# Side-chain substitutions in a minibinder against desulfoferrodoxin

A protein surface that mixes aromatic rings with exposed backbone poses two chemical problems. A binder must cover the nonpolar groups without crowding them, and it must compensate the polar groups from which it displaces water. The ferrous iron-binding domain of desulfoferrodoxin from Archaeoglobaceae presents such a surface, built from strands and loops. Here it is paired with a 74-residue minibinder of two helices. All structures and effects on binding described below are computed predictions, and none has been measured.

Target sequence: MSCENDLFCGVNRPKSLNPDEMSDLEKKHTPVISAPERVKAGEVFEVKVETGVFMAHPNEYGHYFAWIELYLDDTPVGRVSLQPVVSSPSVVFRVSATHSHEGKRKLRALAFCNLHGVWEGEKEIEVE

Starting binder sequence: GPMTAEERRKKREEILREADRLYEEVKANMLRKYNEYKRTGGFSEEQLAFMRRLMRMYAEAHRADKDLYRAVYP

Predicted starting complex, target first:
Amino acid sequence: MSCENDLFCGVNRPKSLNPDEMSDLEKKHTPVISAPERVKAGEVFEVKVETGVFMAHPNEYGHYFAWIELYLDDTPVGRVSLQPVVSSPSVVFRVSATHSHEGKRKLRALAFCNLHGVWEGEKEIEVE
Amino acid sequence: GPMTAEERRKKREEILREADRLYEEVKANMLRKYNEYKRTGGFSEEQLAFMRRLMRMYAEAHRADKDLYRAVYP
């Protein structure tokens, strides 16, 4: 359960992905996932996670994304710690789904802004 | 022009102080809300656990940031 007026008490998600309806806060923080629509179990594929796609986000010593995490459904893939300024919040994971992941699955990305909390984006993927 | 060693050291100290100030402000706010909601029952245990994990991860990120600042301005 998220707290309506506290960006730090739960995971934040945009109410809509229509840019005409998104707030600046949502545009700056929602991670965008790029990945193939279909992959084969056991084969390596790339997943790119990038913040600031809808609208640029600061990357300053006191205002930046501190980490990005990636999940395949509930299976953790990894976490990348980012540095202010020198690390762009755009990361690529090399992923291999297991045979137990066969079927329609969801990639889920979490990104932590040190001032505005943790934000989630997602993308459907088919594992065959 | 190129910075002298003393100018680089001074700039590094300024960056470290500002990073600490901003970190402490955000941490203090998070901790205050955590304690208030723990006391009053405004957060579920799941939300409180999320908050504890986030504070821990932010502290780790802040320590890593300071290591970077020291490396960039040797």

In the starting model, the binder's first helix meets the target's loop residues Asp6, Phe8, Tyr61 and Gly62. Its second helix lies across the target's strand residues Trp67, Phe112 and Val118 and the neighboring loops. Each candidate is made from the best design so far and compared with it.

Candidate 1. D65G removes the side chain of binder Asp65, in the second helix, which hydrogen-bonds to target Tyr64 and rests against both that ring and Pro84. The substitution seems to enhance predicted affinity and is carried forward. Gly65 only grazes target Gln83, while binder Ala19 gains contact with target Tyr61. The lost hydrogen bond may have been worth less than the cost of stripping water from a carboxylate.

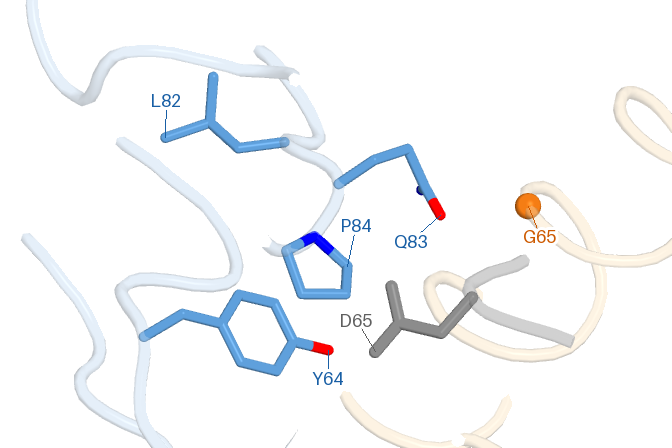
D65G is shown with target Tyr64, Leu82, Gln83 and Pro84, with the old side chain in gray, the new residue in orange and the target's residues in blue. Each close-up shows one of several predicted models, with close polar atoms joined by dashes; the text goes by what most predictions agree on, which may be fewer bonds.

Candidate 2. I15Y puts an aromatic ring in place of binder Ile15, which lies against target Tyr61 from the first helix. The binder bearing I15Y is predicted to underperform the best design so far, and isoleucine stays. Tyr15 touches the same target ring and gains no other partner, so the contacts do not explain the decline.

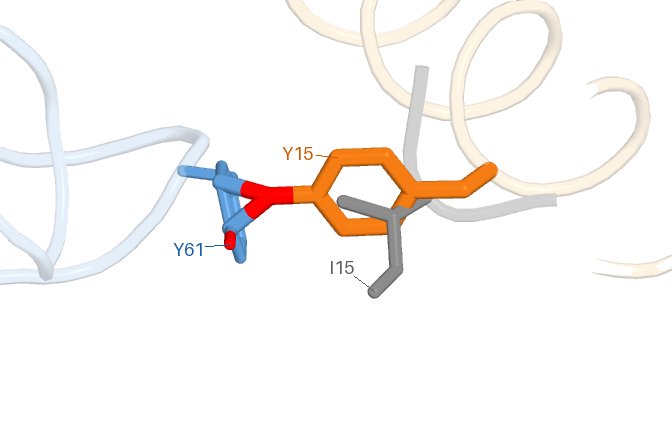
I15Y is shown beside target Tyr61.

Candidate 3. M57K introduces a positive charge at binder Met57, a second-helix residue that leans on target Trp67 and Arg79. Our calculations indicate that M57K strongly disfavors complex formation, and it is dropped. The model can no longer place the binder reliably. A likely reason is that lysine, though flexible like methionine, brings its charge close to that of the target's arginine.

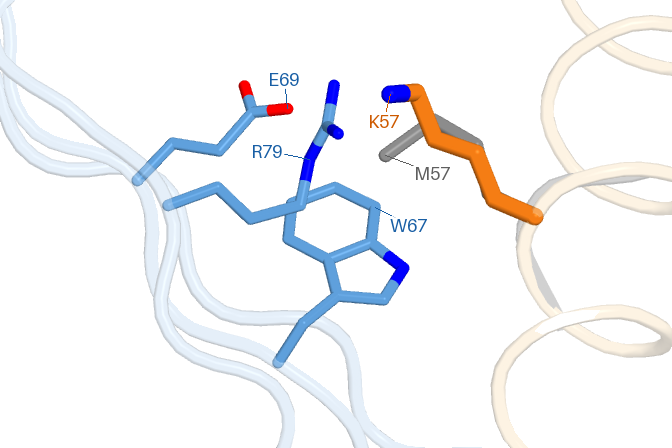
M57K is overlaid on the earlier design's pose, with target Trp67, Glu69 and Arg79.

Candidate 4. L54E and A71R add charges to the second helix. Binder Leu54 sits against target Phe8, Phe112 and Val118, whereas Ala71 has no consistent partner. Scoring the pair suggests much poorer binding, and neither is kept. No dependable bound arrangement emerges. Burial of glutamate among nonpolar groups is a plausible cause, although its effect cannot be separated from that of the arginine.

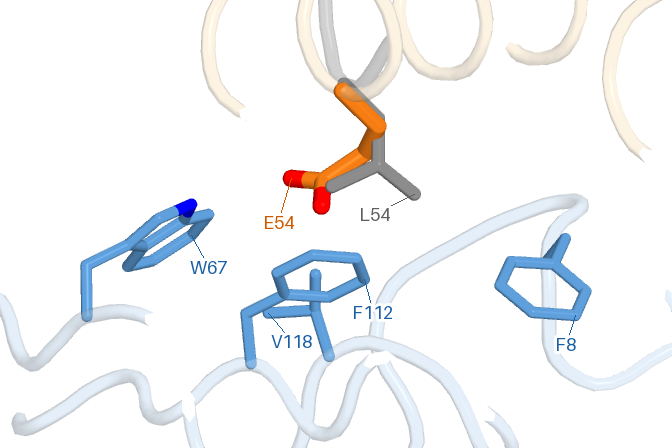
L54E is overlaid on the earlier design's pose, with target Phe8, Trp67, Phe112 and Val118.

Candidate 5. Y58R and A61L alter successive turns of the second helix. Binder Tyr58 contacts target Phe112 and hydrogen-bonds to Asn114, while binder Ala61 lightly brushes target Ala66, Ser81 and Gln83. If both substitutions are made, binding is expected to be far worse, so the pair is rejected. The binder's position becomes uncertain. Either replacing a ring with a charge or enlarging the alanine could be responsible.

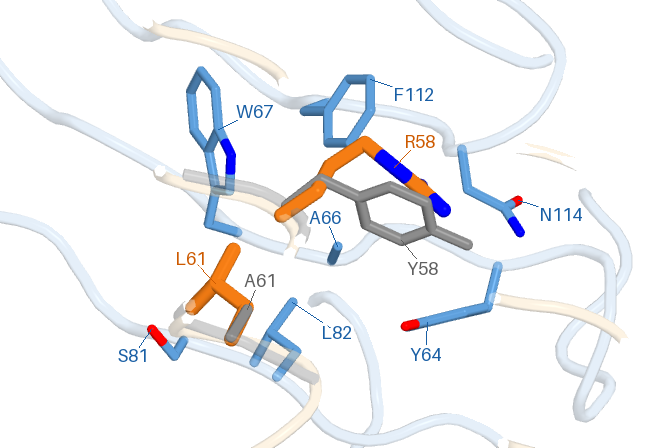
Y58R and A61L are overlaid on the earlier design's pose, with target residues including Tyr64, Ala66, Phe112 and Asn114.

Candidate 6. M57L offers a branched, uncharged side chain where binder Met57 meets target Trp67 and Arg79. In this variant, the binder's modelled hold is essentially unchanged, and methionine is retained. Leu57 keeps both contacts, and the backbone of binder Ala61 gains a hydrogen bond to target Gln83. Taken with M57K, this suggests that nonpolar character matters more here than exact shape.

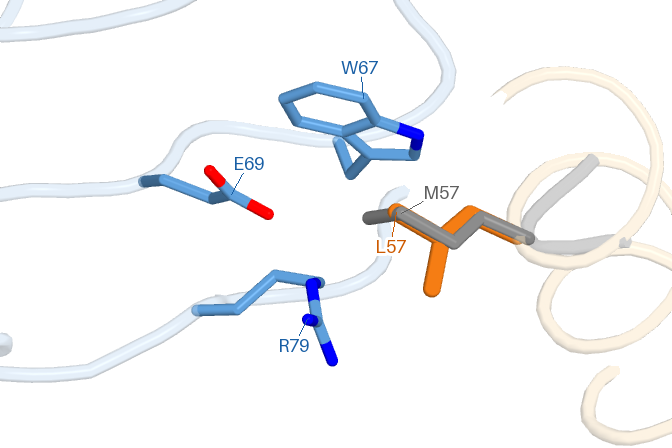
M57L is shown with target Trp67, Glu69 and Arg79.

Candidate 7. Y69A truncates binder Tyr69, near the end of the second helix. Its ring touches target Tyr61 and Pro84 in the starting design but has no stable contact in the best design so far. Y69A seems to enhance predicted affinity greatly and is carried forward. The binder shifts, and Ala69 settles against target Tyr61. Binder Leu22, Met57 and Tyr58 gain target Leu115, Phe112 and Phe8, respectively, while binder Ala19, Leu22 and Phe50 lose target Tyr61, Gly62 and Val118. Removing a bulky, poorly engaged ring probably lets both helices seat more favorably.

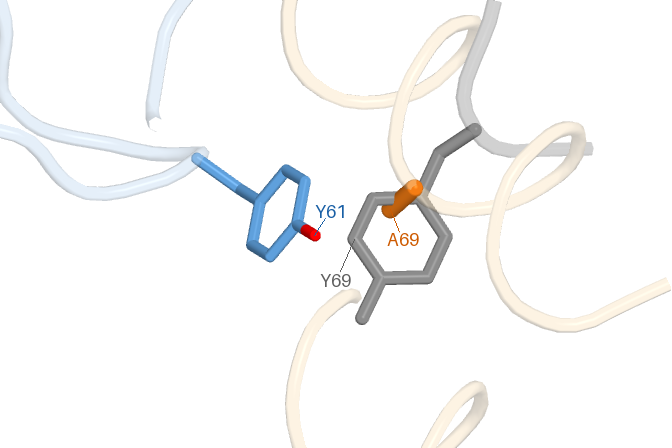
Y69A is shown beside target Tyr61, with the old binder overlaid on the new pose.

Candidate 8. F50W enlarges binder Phe50, early in the second helix, which covers the target loop from Phe8 to Val11. The binder bearing F50W is predicted to perform like the best design so far, and the change is not adopted. Trp50 exchanges target Phe8 for Val118, and binder Gln47 reaches target Cys3. Either ring appears able to cover this loop.

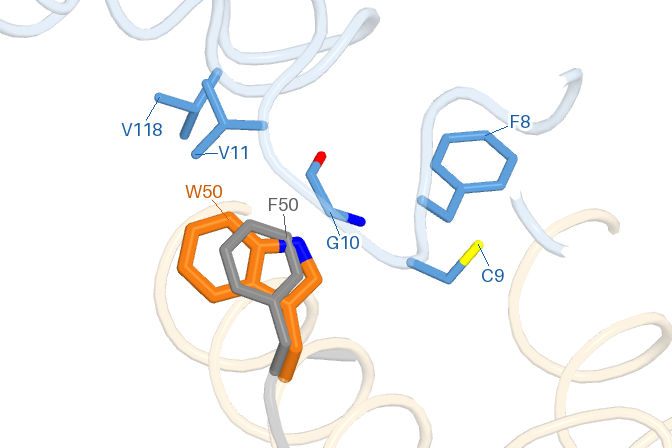
F50W is shown with target Phe8, Cys9, Gly10, Val11 and Val118.

Candidate 9. K33Y replaces binder Lys33, in the first helix, which forms a salt bridge with target Asp6 and also touches Phe8. Our calculations indicate that K33Y is roughly neutral toward complex formation, so lysine remains. Tyr33 contacts target Met1, Asp6 and Phe8, and binder Tyr37 hydrogen-bonds to the backbone of target Ser2. These gains may offset the lost salt bridge, or the bridge may contribute little.

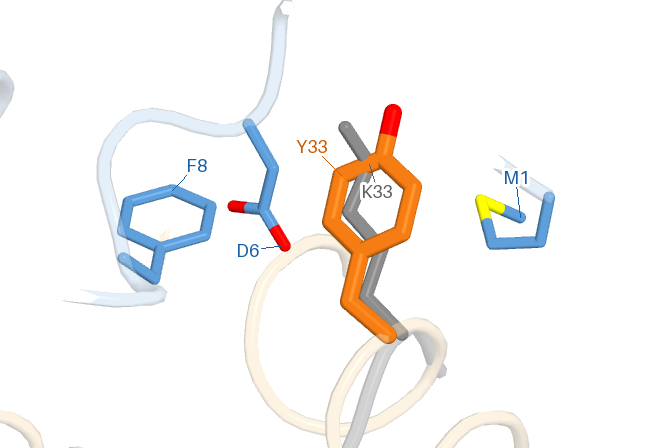
K33Y is shown with target Met1, Asp6 and Phe8.

Candidate 10. A61L, now made alone, enlarges binder Ala61, whose backbone at this stage hydrogen-bonds to target Tyr64. Scoring A61L suggests much poorer binding, and it is discarded. The model finds no convincing placement for the binder. A helix close enough to bond through its backbone probably leaves no room for leucine. Such crowding could also account for candidate 5, though it tells us nothing about Y58R.

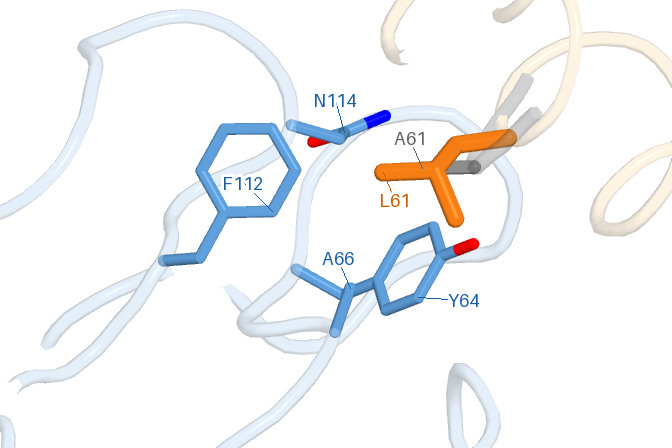
A61L is shown with target Tyr64, Ala66, Phe112 and Asn114.

Candidate 11. A61M replaces the same binder alanine, beside target Tyr64, with an unbranched and more flexible side chain. If A61M is made, binding is expected to be far worse, and alanine again stays. The bound arrangement is once more unresolved. Since flexibility does not help, the limit is probably one of volume.

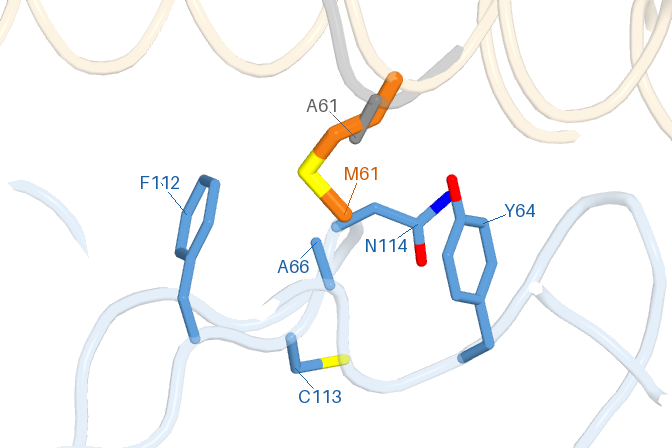
A61M is shown with target Tyr64, Ala66, Phe112, Cys113 and Asn114.

Candidate 12. I15V shortens binder Ile15 by one carbon where it meets target Tyr61. In this variant, the binder's computed hold is about the same, and isoleucine is retained. Val15 preserves the contact, while binder Leu22 and Gln47 pick up target Gly62 and Cys3, respectively. Together with I15Y, the result suggests that a compact aliphatic group suits this position better than a large ring.

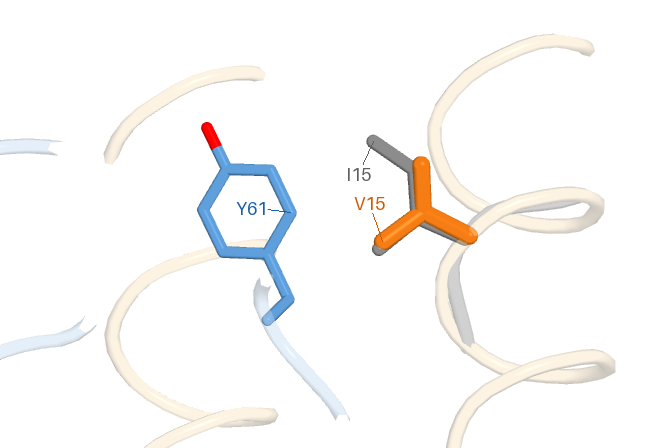
I15V is shown beside target Tyr61.

Candidate 13. F50R places a charged side chain where binder Phe50 covers target Phe8 through Val11. The substitution seems to leave predicted affinity intact, and it is not carried forward. Arg50 lies against target Cys3 instead. Binder Asn29 gains target Phe8, and binder Gln47 touches target Cys3 and hydrogen-bonds to the backbone of Met1, while binder Val26, Leu54 and Tyr58 each give up an interaction. The interface appears to compensate by redistributing its contacts, so a ring is not essential here.

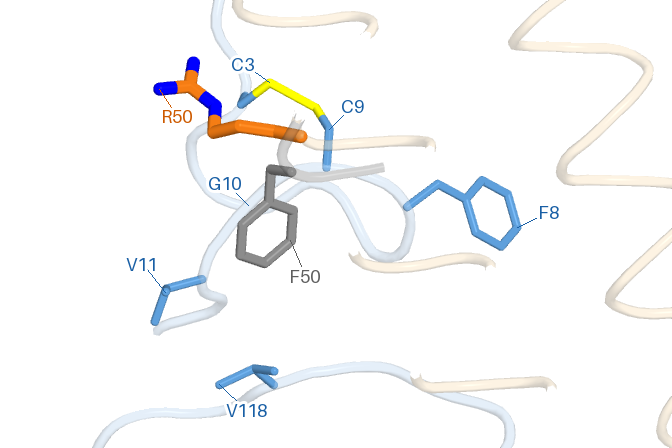
F50R is shown with target Cys3, Phe8 through Val11, and Val118.

Candidate 14. F50M and M51L change binder Phe50, on that same target loop, and its neighbor Met51, which touches target Phe8 and Cys9. The binder bearing both is predicted to underperform the best design so far, and the pair is dropped. Met50 retains only target Phe8, and Leu51 makes only glancing contact. Binder Tyr37 and Phe43 replace Val26 and Met30 against target Phe8, and the salt bridge to target Asp6 is lost. Reduced coverage of the loop, this time without new hydrogen bonds, may explain the decline, but neither substitution can be blamed alone.

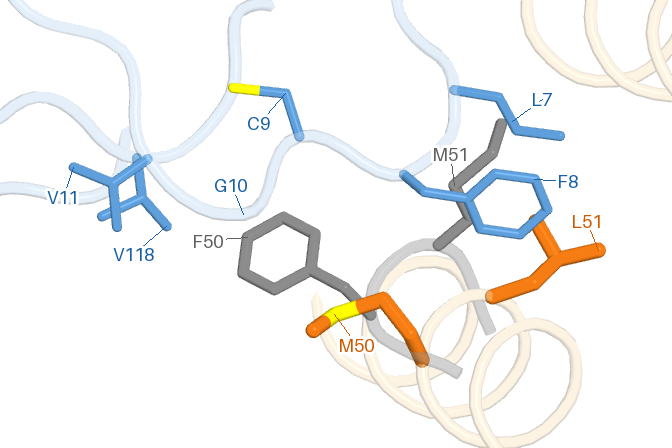
F50M and M51L are shown with target Leu7 through Val11 and Val118.

Candidate 15. Y58T shrinks binder Tyr58, which contacts target Phe8, Phe112, Asn114, Leu115 and Gly117 and hydrogen-bonds to the backbone of the last two. If Y58T is made, binding is expected to be better, and the substitution is carried forward. Thr58 only skims target Phe112 and Asn114, but binder Phe50 regains target Val118 and binder Leu54 reaches target Gly117. The smaller residue may let the rest of the helix fit more closely. A well-connected side chain is thus not necessarily the most favorable one.

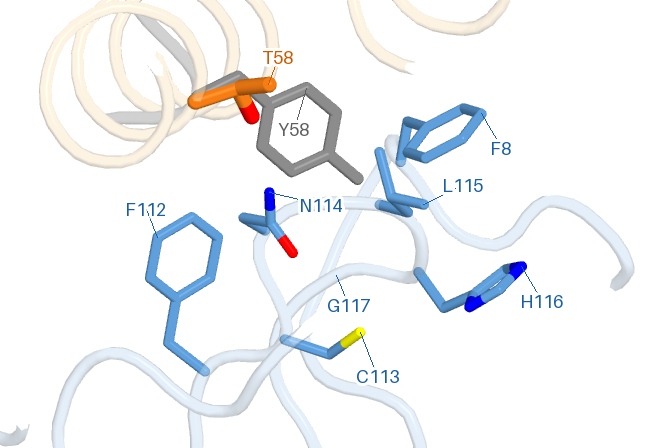
Y58T is shown with target Phe8 and Phe112 through Gly117.

Candidate 16. F43A and L54S reduce two nonpolar side chains. Binder Phe43, in the loop between the helices, touches target Cys3, and binder Leu54 contacts target Phe8, Phe112 and Gly117. In this variant, the binder's modelled hold is stronger, and both substitutions are kept. Ala43 still meets target Cys3, and Ser54 retains target Phe8. Binder Gly42 forms a backbone-to-backbone hydrogen bond with target Cys3, binder Thr58 bonds to the backbone of target Asn114, and binder Glu36 reaches target Met1, although the salt bridge to target Asp6 disappears. Less bulk plausibly permits a closer approach to the target's backbone, but the credit belongs to the pair.

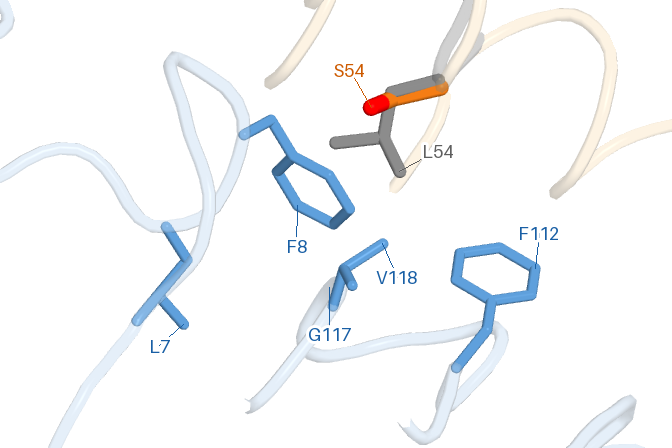
L54S is shown with target Leu7, Phe8, Phe112, Gly117 and Val118.

Candidate 17. M30F sets a ring where binder Met30, in the first helix, rests on target Phe8. The substitution seems to leave predicted affinity intact, and methionine stays. Phe30 keeps that contact, while binder Phe50 loses its own contact with the same target ring. Binder Gln47 and Thr58 gain packing against target Cys9 and Asn114, respectively, so the gains and the loss may cancel.

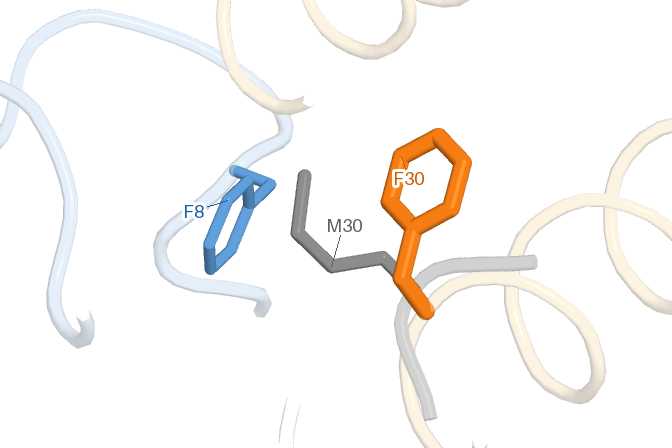
M30F is shown beside target Phe8.

The best design overall is candidate 16, which carries F43A, L54S, Y58T, D65G and Y69A. It is predicted to bind far better than the starting design, and its interface is modelled with confidence.

Final binder sequence: GPMTAEERRKKREEILREADRLYEEVKANMLRKYNEYKRTGGASEEQLAFMRRSMRMTAEAHRAGKDLARAVYP

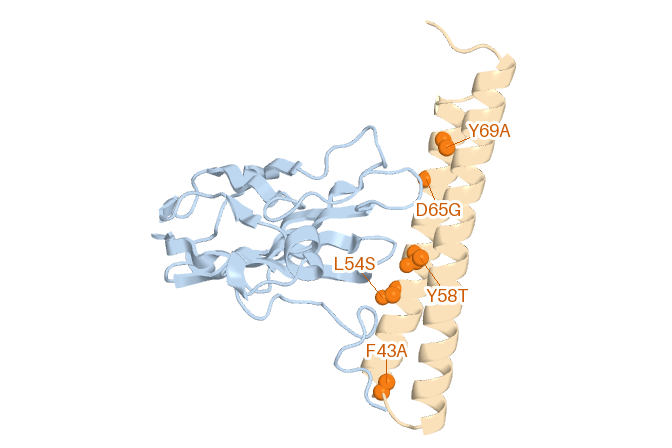
The final complex is shown with the target in pale blue, the binder in pale orange and the side chains that differ from the start as orange spheres.

For this target, the predictions favor nonpolar coverage of its aromatic rings. Binder Val26, Met30 and Phe50 gather around target Phe8, binder Met57 lies on target Trp67 and Phe112, and binder Ile15, Leu68, Ala69 and Tyr73 surround target Tyr61. Within the binder, isoleucine or valine suits position 15, methionine or phenylalanine position 30, and methionine or leucine position 57. Position 50 accepts phenylalanine, tryptophan or, with rearranged contacts, arginine.

Among these contacts, the predictions favor small binder residues: threonine at 58, alanine at 61 and 69, glycine at 65, and Ala43 together with Ser54. Hydrogen bonds from binder Tyr37, Gly42, Thr58 and Ala61 to target Asp6, Cys3, Asn114 and Tyr64, respectively, complete the interface, while the salt bridge from binder Lys33 appears dispensable. The binder changes to avoid are added bulk at 61, lysine at 57 and tyrosine at 15, as well as the F50M and M51L pair and, less certainly, glutamate at 54.